User: Here are the two chains.
Target, a PhoU domain-containing protein from Marinitoga: MIELLSEKTQKEVISFHNEILKMGRLVQGMFLKFKDAFFEKNASLSEEIIKQDMRVDFIEARLEYKSMEILAINNLYGTYFKVVFLGNKIIGILESMADLCEIMAKNNLDLLSYPNSINPYQFEDLFDISQNMLGESLKLFSNIVENKNTHITRESIELAKMICKTDTEVDALYNAFKRNLMGKVRKDNFRSIMANIEILSNLEKFSDLTTNIAEYSIFILTGDRYKCSKEGFDIFYSLGE
Starting binder, a 65-residue minibinder: MTEEEIDAARRHFVREFRDPELLAELARFLRRVADVVGDQPVLLRDLAEAAERGAAELDERRRRR

Predicted starting complex, target first:
């Protein structure tokens, strides 16, 4: 029944999935713009990011409504039902990531006004890792509508494991930077230090959200509920019960 | 939907999702769709009821372990 969806219904779900990927690429662009704004100390780019967040909000609302239309008109079950329902969860995650870019841009505007700024390039690795994790999570999500086979499924699980491991590395790097900055706090640099810590904290949250995209994507692809933990990316619930 | 159909949908949702938090989210989503789009609101509310029953079943299983 579910696997016998009409060609029209399949095209609608694939279109919805592609629109989510397009939204993901918009968030990638926002993150890259923030990276430039932070390293180049650019207030104008920071203000552009804040303005662009409103566009992401409109895209989120439009795609949520589209998903509801698809569900209301069609009898969806199985993988396509999961794409429509859990695609909304991923849309919410992407909107949250855009919000983090906005928050970091606002913090960067504040940072630019403070004396005794620190060299932003010391944090470059954290930004590069976070950028790559979003790209990898979107690649994983894109695999859902590819021609599925054992090789694509295995590759996707291995990619999700790598994203999860990398998030642990992000956590460790963030904590090391935070400890170092806290050790340098003085009356004359306090605001600059706190603004940098807040930016790095939101960057760590940005990276953590990519693991949620991976978890939902693997659930849609395999039917098994995986979770990322400090012990790795492991099955939490199995379809086979 | 009949009670038997709702129960079949509940069993299907439990088998497909295995996660009570996701089924609760699904139920809220289905009720919103019924309210916003207007097509087949009784069917969507019945499916939401099935998802809610599935979430309750999975929560009960987790508490007993």
């Amino acid at each position: 029944m579910i696997e016998l969806l009409s060609e029209k219904t399949q095209k609608e779900v694939i279109s919805f999935h592609n629109e989510i990927l397009k939204m993901g690429r918009l968030v990638q662009g926002m993150f890259l713009k923030f990276k430039d704004a932070f390293f180049e100390k650019n207030a104008s780019l920071s203000e552009e990011i804040i303005k662009q967040d409103m566009r992401v909000d409109f895209i989120e609302a439009r795609l949520e409504y589209k998903s509801m239309e698809i569900l209301a008109i069609n009898n969806l079950y199985g993988t396509y039902f999961k794409v429509v329902f859990l695609g909304n969860k991923i849309i919410g995650i992407l909107e949250s990531m855009a919000d983090l870019c906005e928050i970091m841009a606002k913090n960067n505007l504040d940072l630019l006004s403070y004396p005794n700024s620190i060299n932003p390039y010391q944090f470059e690795d954290l930004f590069d890792i976070s950028q790559n994790m979003l790209g990898e999570s979107l690649k994983l999500f894109s695999n859902i509508v590819e021609n599925k086979n054992t090789h694509i499924t295995r590759e996707s699980i291995e990619l999700a494991k790598m994203i999860c491991k990398t998030d642990t590395e992000v956590d460790a790097l963030y904590n090391a930077f935070k400890r170092n900055l806290m050790g340098k706090v003085r009356k004359d640099n306090f605001r600059s230090i706190m603004a940098n810590i807040e930016i790095l904290s939101n960057l760590e949250k940005f990276s953590d959200l990519t693991t949620n995209i991976a978890e939902y994507s693997i659930f849609i692809l395999t039917g098994d509920r995986y979770k990322c933990s400090k012990e790795g990316f492991d099955i939490f619930y199995s379809l086979g019960e | 939907m009949t009670e038997e159909e709702i129960d079949a949908a509940r069993r299907h949702f439990v088998r497909e999702f295995r996660d009570p938090e996701l089924l609760a989210e699904l139920a809220r989503f289905l009720r919103r769709v019924a309210d916003v789009v207007g097509d087949q609101p009784v069917l969507l509310r019945d499916l939401a009821e099935a998802a809610e029953r599935g979430a309750a079943e999975l929560d009960e299983r987790r508490r007993r372990r």
Where on the target does the binder sit?

Advisor: It lies against a helical face of the target. The middle is greasy, built from the target's M68, L71, A72, F81, V84, F85 and F219. Charged residues surround it: E64, K82 and K89 on helices, R225 and K227 towards the other end. The binder's helix 2 covers much of the greasy patch with L22, L26, F29, V33, V36 and V37, and F17 joins from the loop before it. Binder E16, D19, E25 and R32 form salt bridges with the target's K82, R225, K89 and E64 respectively. No laboratory measurement backs any of this: the structures and the binding outcomes alike are computed.

User: The first round's edit is E25D, on helix 2. E25 pairs with the target's K89, and D25 would keep the charge on a shorter side chain. Would this variant bind weaker than the reference, or stronger?

Advisor: Stronger, by prediction, so D25 enters the reference. D25 keeps the salt bridge with the target's K89 and also packs against F85. The likely reason is that the shorter acid still satisfies the lysine while sitting well beside the ring.

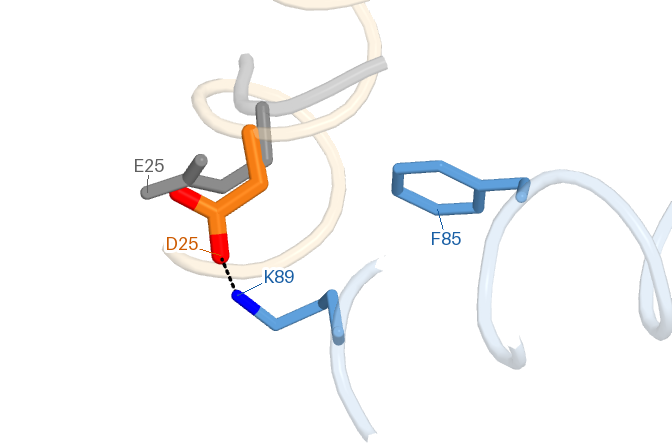
E25D on the binder, with the old side chain in gray, the new one in orange, and the target's F85 and K89 in blue. The close-ups each come from a single predicted structure, whose polar contacts are dashed; the text follows the consensus of the predictions, so the two can differ.

User: Next comes D25F at the same position. D25 now holds K89 by charge and touches F85. True or false: a phenylalanine here would boost affinity for the target?

Advisor: False; predicted affinity goes down, and the reference keeps D25. F25 packs on the target's F85, N88 and K89, so it touches more of the surface, but it has no charge to offer the lysine. Losing that salt bridge probably costs more than the added packing returns.

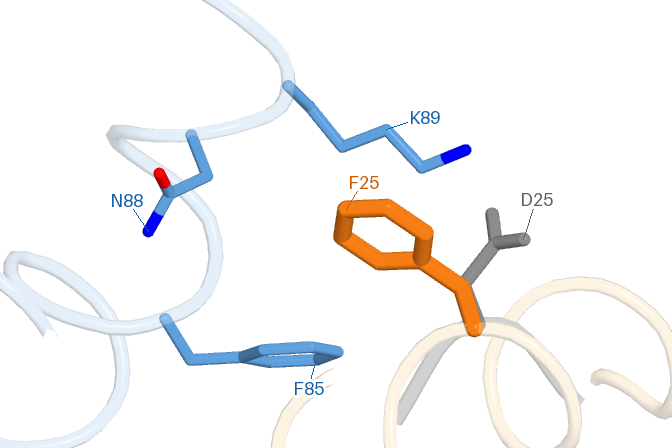
D25F on the binder, beside the target's F85, N88 and K89.

User: This round has three edits: L22F, L30F and D39I. L22 on helix 2 packs on the target's F219 and R225. L30, further along, only grazes L71, and D39, in the loop after the helix, lightly meets A72 and I73. True or false: together they make a weaker binder?

Advisor: True, and by a wide margin in the prediction; the reference stands. The model finds no placement of this variant that can be trusted, so there are no new contacts to read. Nothing here separates the three edits or explains the loss.

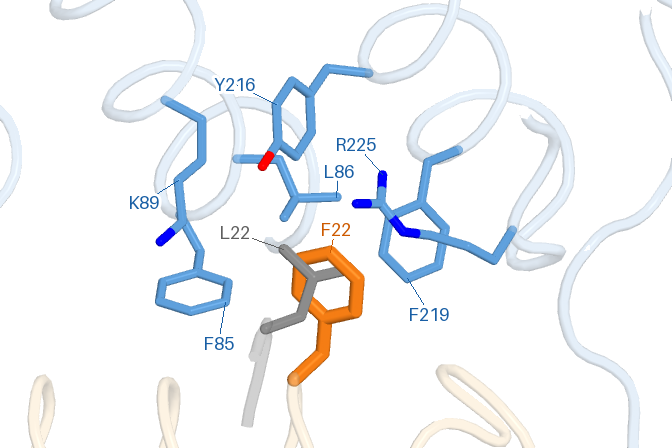
L22F on the binder, near the target's L86, F219 and R225.

User: Now F17N, L22F and R61K together. F17, in the loop before helix 2, packs on the target's F81, F85 and F219. L22 packs on F219 and R225, and R61 on helix 3 lies against G240. Is this variant a poorer binder than the reference?

Advisor: Yes, a much poorer one, as modelled, and it is not carried forward. Again no dependable pose emerges. N17 would put a polar side chain where a ring meets three target rings, which plausibly hurts, but the blame can't be divided among the edits.

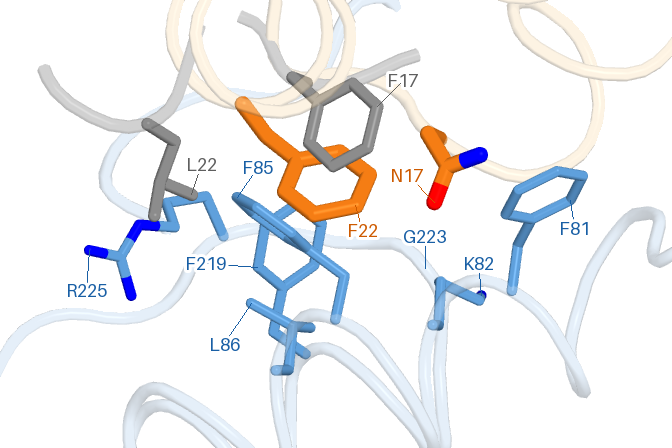
F17N and L22F on the binder, near the target's F81, F85 and F219.

User: Another triple: D19L, L22H and R61H. D19, in the same loop as F17, forms salt bridges with the target's R225 and K227 and packs on F236. L22 and R61 have the contacts you just heard. What's the verdict?

Advisor: Unfavourable, with far weaker binding predicted, so the reference is unchanged. The variant has no reliable pose. L19 can't pair with the two basic target residues, and H22 is more polar than the leucine it replaces; either could contribute, but the round doesn't isolate them.

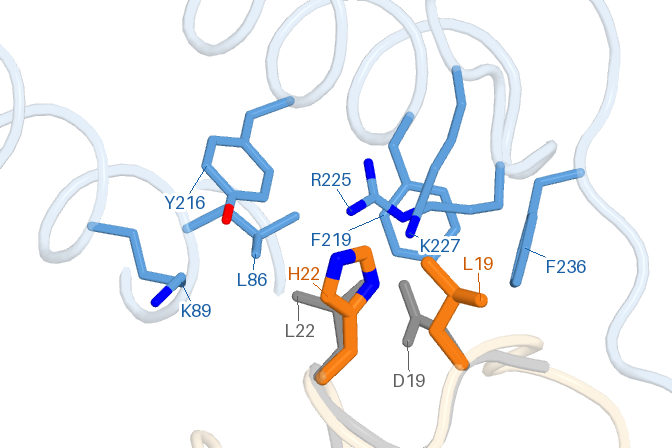
D19L and L22H on the binder, with the variant laid onto the earlier design's pose, near the target's F219, R225, K227 and F236.

User: A single edit now: E4D, near the start of helix 1. E4 has no lasting contact with the target. Would the variant bind weaker than the reference, or stronger?

Advisor: Probably neither; the two are predicted to be roughly equal, and the reference keeps E4. D4 doesn't reach the target either. Swapping one acid for another away from the interface gives little reason for binding to shift.

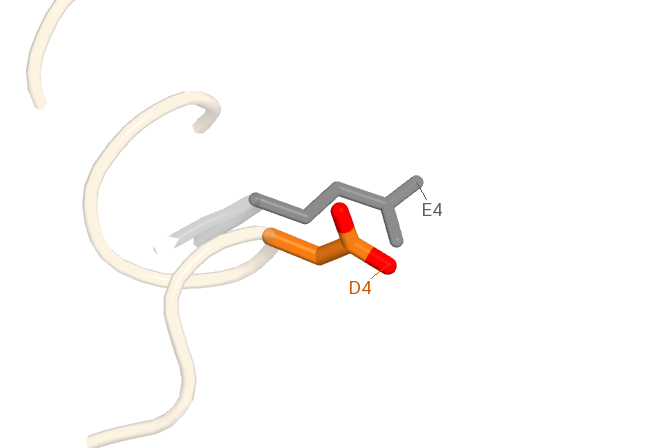
E4D on the binder, where no target residue is close enough to be drawn.

User: Back to the loop with F17I. F17 packs on the target's F81, F85 and F219. True or false: isoleucine would boost affinity?

Advisor: False; predicted affinity stays level, and F17 remains in the reference. I17 still packs on F81 and F219 but gives up F85. Nearby, the binder's H12 gains contact with the target's Y77, F13 with F81, and the backbone of E16 hydrogen-bonds to K82. Isoleucine is still greasy, and those gains may offset what the ring gave.

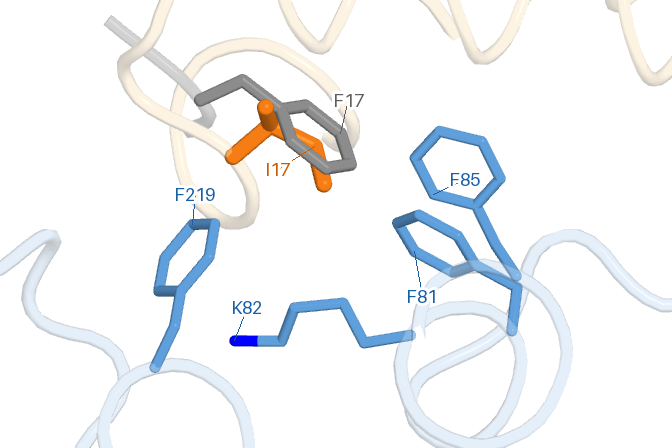
F17I on the binder, near the target's F81, K82, F85 and F219.

User: Next is F29Y, in the middle of helix 2. F29 packs on the target's L71 and F85. True or false: this edit makes a weaker binder?

Advisor: False; predicted binding barely shifts, and the reference keeps F29. Y29 still packs on L71 and F85, adds M68 and N88, and hydrogen-bonds to S67. The tyrosine keeps the aromatic ring, and the cost of placing a polar hydroxyl in a greasy area may cancel the new bond.

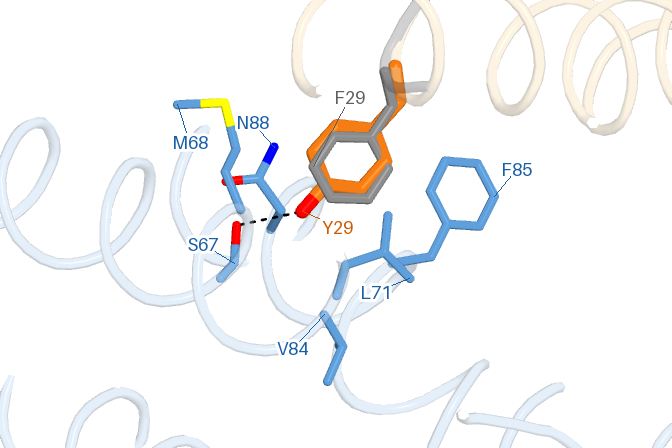
F29Y on the binder, near the target's S67, M68, L71, F85 and N88.

User: Three at once: D19R, F29L and R61Q. D19 holds the target's R225 and K227 by charge, F29 packs on L71 and F85, and R61 rests on G240. Is the variant a poorer binder than the reference?

Advisor: Yes, far poorer by prediction; nothing is carried forward. No credible pose comes out. R19 would set a positive charge against two positive target residues, a likely handicap, though F29L and R61Q changed too and their shares are unknown.

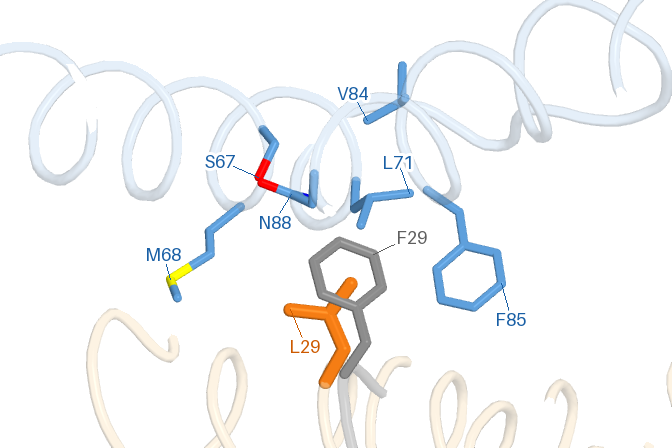
F29L on the binder, near the target's M68, L71, V84, F85 and N88.

User: E16K is a charge reversal on helix 1. E16 forms a salt bridge with the target's K82. What's the verdict?

Advisor: Unfavourable, with weaker binding predicted, so E16 stays. K16 turns to the target's D224 for a salt bridge, and its backbone hydrogen-bonds to that of R225. Meanwhile the binder's R32 and V37 lose M68, and V36 loses Y65. A lysine can't pair with K82, and its new partner apparently doesn't make up for the change.

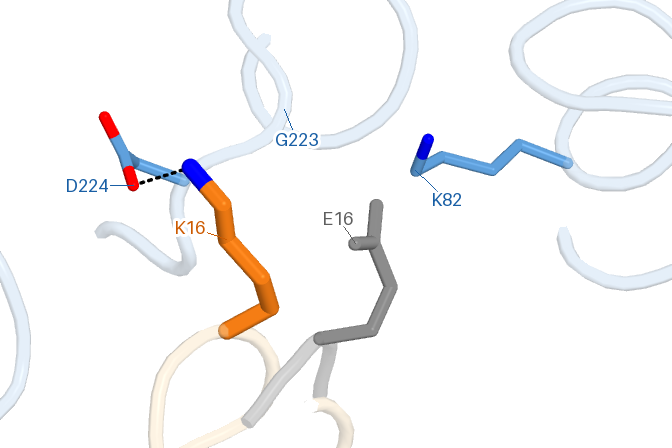
E16K on the binder, near the target's K82 and D224.

User: Now R18P, in the loop beside F17. R18 has only light contact with the target's F236, Y237, S238 and E241. Would the variant bind weaker than the reference, or stronger?

Advisor: Stronger, the model expects, and P18 joins D25 in the reference. P18 also has only light contact, with R225, F236 and S238. The binder's L22 gains L86, while D25 loses its packing on F85. These small shifts don't really explain the gain; removing a positive charge close to the target's R225 may help.

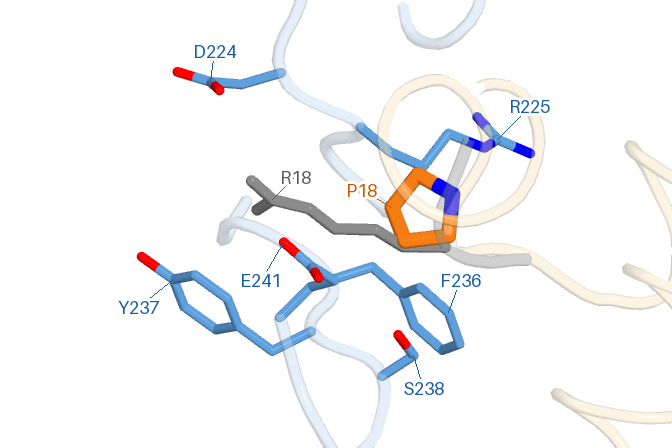
R18P on the binder, near the target's R225, F236, Y237, S238 and E241.

User: With P18 in place, the next edit is F17L. F17 packs on the target's F81, K82, F85 and F219. True or false: leucine would boost affinity?

Advisor: False; affinity is predicted to drop sharply, and F17 stays. Yet L17 packs on the same four target residues. Around it, the binder's D19 loses F236, L22 loses F85 and V33 loses L71, while H12 and P18 gain contacts. The side chain's own contacts don't account for so large a drop, and the losses nearby may be only part of it.

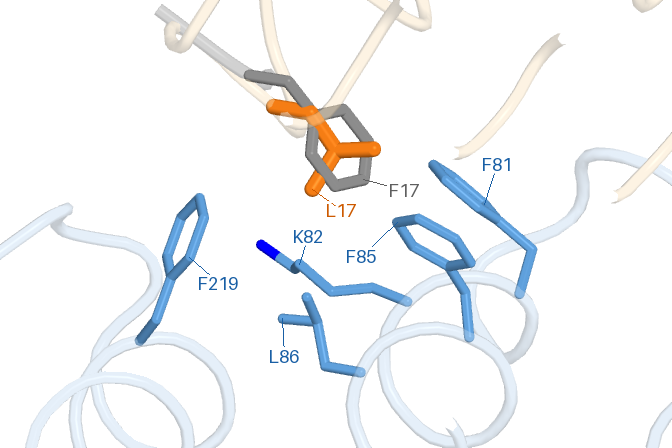
F17L on the binder, near the target's F81, K82, F85 and F219.

User: Over to helix 3 for L44W. L44 packs on the target's A72. True or false: this edit makes a weaker binder?

Advisor: False, it becomes a stronger binder in the prediction, and W44 enters the reference. W44 packs on L71 as well as A72, and D25 regains its packing on F85. The binder's R32 and V33 give up some contacts in exchange. A larger aromatic side chain probably covers more of this greasy patch.

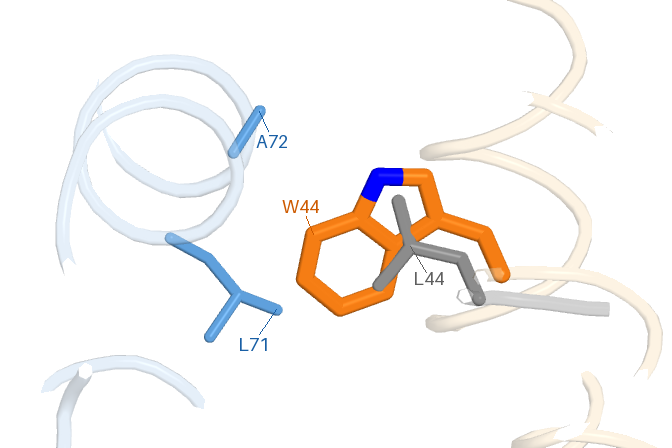
L44W on the binder, near the target's L71 and A72.

User: F29Y again, now alongside P18 and W44. F29 currently packs on the target's S67, M68, L71, F85 and N88. Is the variant a poorer binder than the reference?

Advisor: No, an equivalent one, as predicted, so F29 stays. Y29 keeps M68, L71, F85 and N88 and hydrogen-bonds to S67, both to its side chain and to its backbone. As before, the polar gain seems to be offset, perhaps by the cost of burying the hydroxyl.

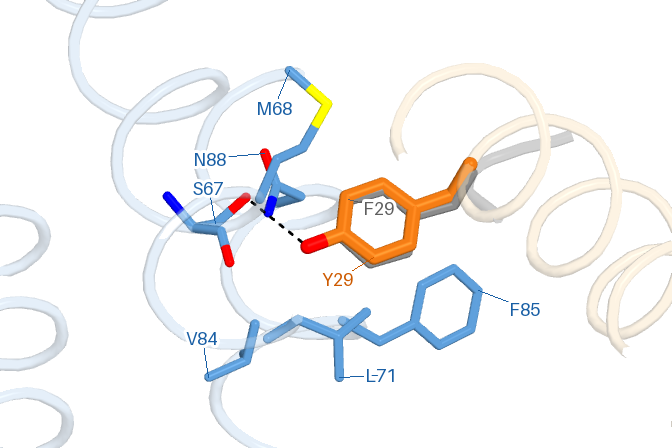
F29Y on the binder with P18 and W44 present, near the target's S67, M68, L71, F85 and N88.

User: A triple: F17Y, L30V and Q40G. F17 packs on the target's F81, K82, F85 and F219, L30 just brushes L71, and Q40, in the loop after helix 2, has no lasting target contact. What's the verdict?

Advisor: Favourable: binding is predicted to improve, and all three edits enter the reference. Y17 packs on K82, F85 and F219, V30 lightly meets F81, and G40 stays clear of the target. The binder's F29 now reaches F81 and V84, and P20 reaches F236. Better cover from F29 may contribute, but the gain belongs to the set, not to any one edit.

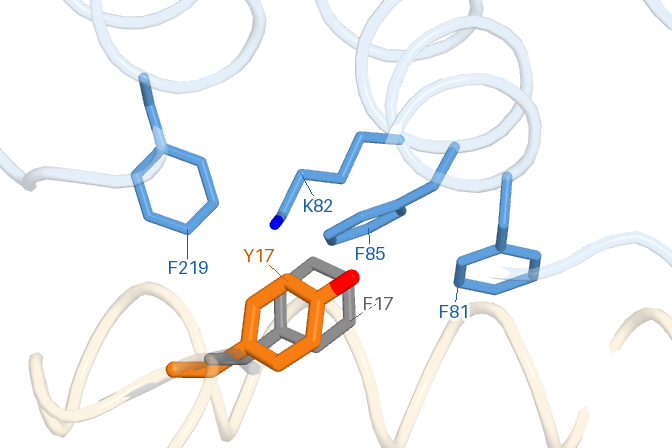
F17Y on the binder, near the target's F81, K82, F85 and F219.

User: Next, D19L, L58H and R61N. D19 forms salt bridges with the target's R225 and K227 and packs on R225 and F236. L58 on helix 3 barely meets L239. R61 packs on L239, G240 and E241, and its side chain hydrogen-bonds to the backbone of G240. Would the variant bind weaker than the reference, or stronger?

Advisor: Weaker, most likely, according to the prediction, and the reference holds. L19 still packs on R225 and F236 but has no salt bridges, while H58 and N61 have no lasting target contact. Losing D19's charge pairing and R61's grip fits the decline, though their shares can't be separated.

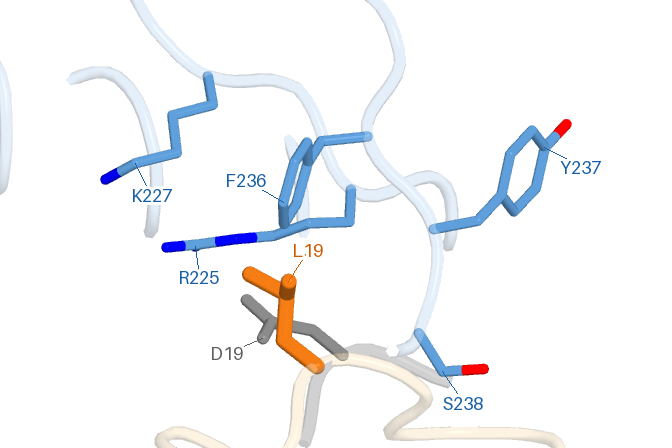
D19L on the binder, near the target's R225, K227 and F236.

User: Then Y17L, on its own. Y17 packs on the target's K82, F85 and F219. True or false: leucine would boost affinity here?

Advisor: False; predicted affinity falls a long way, and Y17 stays. L17 packs on those three and F81 too. Elsewhere, the binder's D19 loses its packing on R225, P20 loses F236 and D25 loses its packing on K89. An aromatic ring seems to suit this spot better than leucine, but the contacts don't show why the gap is so large.

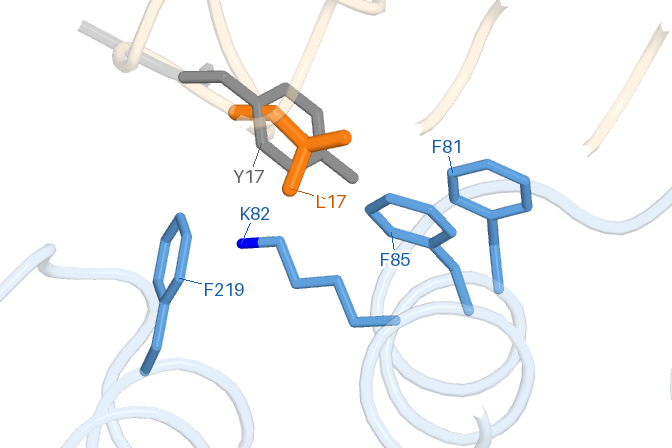
Y17L on the binder, near the target's F81, K82, F85 and F219.

User: Which design is best overall, then, and how does it differ from the start?

Advisor: The best is the reference as it now stands, with E25D, R18P, L44W, F17Y, L30V and Q40G. It is predicted to bind far better than the starting design, and its modelled interface is confident.
Final binder: MTEEEIDAARRHFVREYPDPELLADLARFVRRVADVVGDGPVLWRDLAEAAERGAAELDERRRRR

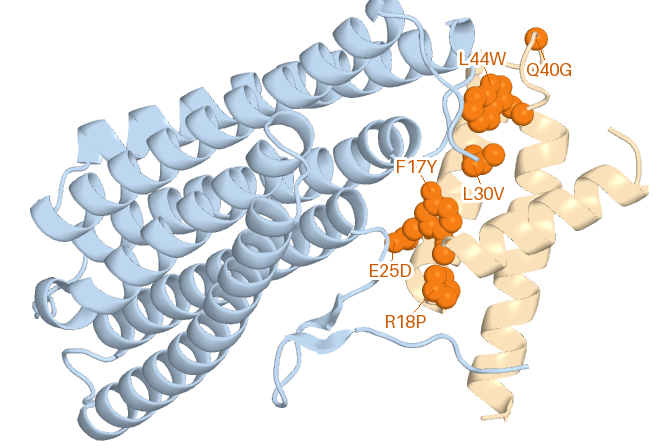
The whole final complex, with the target in pale blue, the binder in pale orange, and the side chains that differ from the start as orange spheres.

User: What does this target want from a binder?

Advisor: The predictions favor a greasy core with charges matched around it. On the binder's helix 2, L22, L26, F29, V33, V36 and V37 cover the target's M68, L71, A72, F81, F85 and F219. Position 29 accepts phenylalanine or tyrosine equally; leucine was tried there only in a failing combination. On helix 3, position 44 favors tryptophan over leucine, against L71 and its neighbours.

Position 17 favors an aromatic side chain. Leucine does badly there in two backgrounds, though isoleucine matches phenylalanine in an earlier one, so greasiness alone isn't a reliable guide. Whether tyrosine itself beats phenylalanine is open, since it arrives with two other edits.

Around the rim, the target's basic residues call for acids: E16 for K82, D25 for K89, and D19 for R225 and K227. At 25, aspartate is favored over glutamate, and phenylalanine loses out despite its packing. Reversing the charge at 16 is unfavorable. Losing the acid at 19 coincides with weaker predictions every time, but always alongside other edits. R32 answers the target's acidic E64, and proline is favored over arginine at 18.

R61 is worth keeping for its hold on the loop around G240, though no round tests it alone. The same caution applies to replacing L22. Position 4, away from the target, offers little leverage. Above all, the predictions warn against trading a matched charge for extra packing, and against judging an edit by its contacts alone.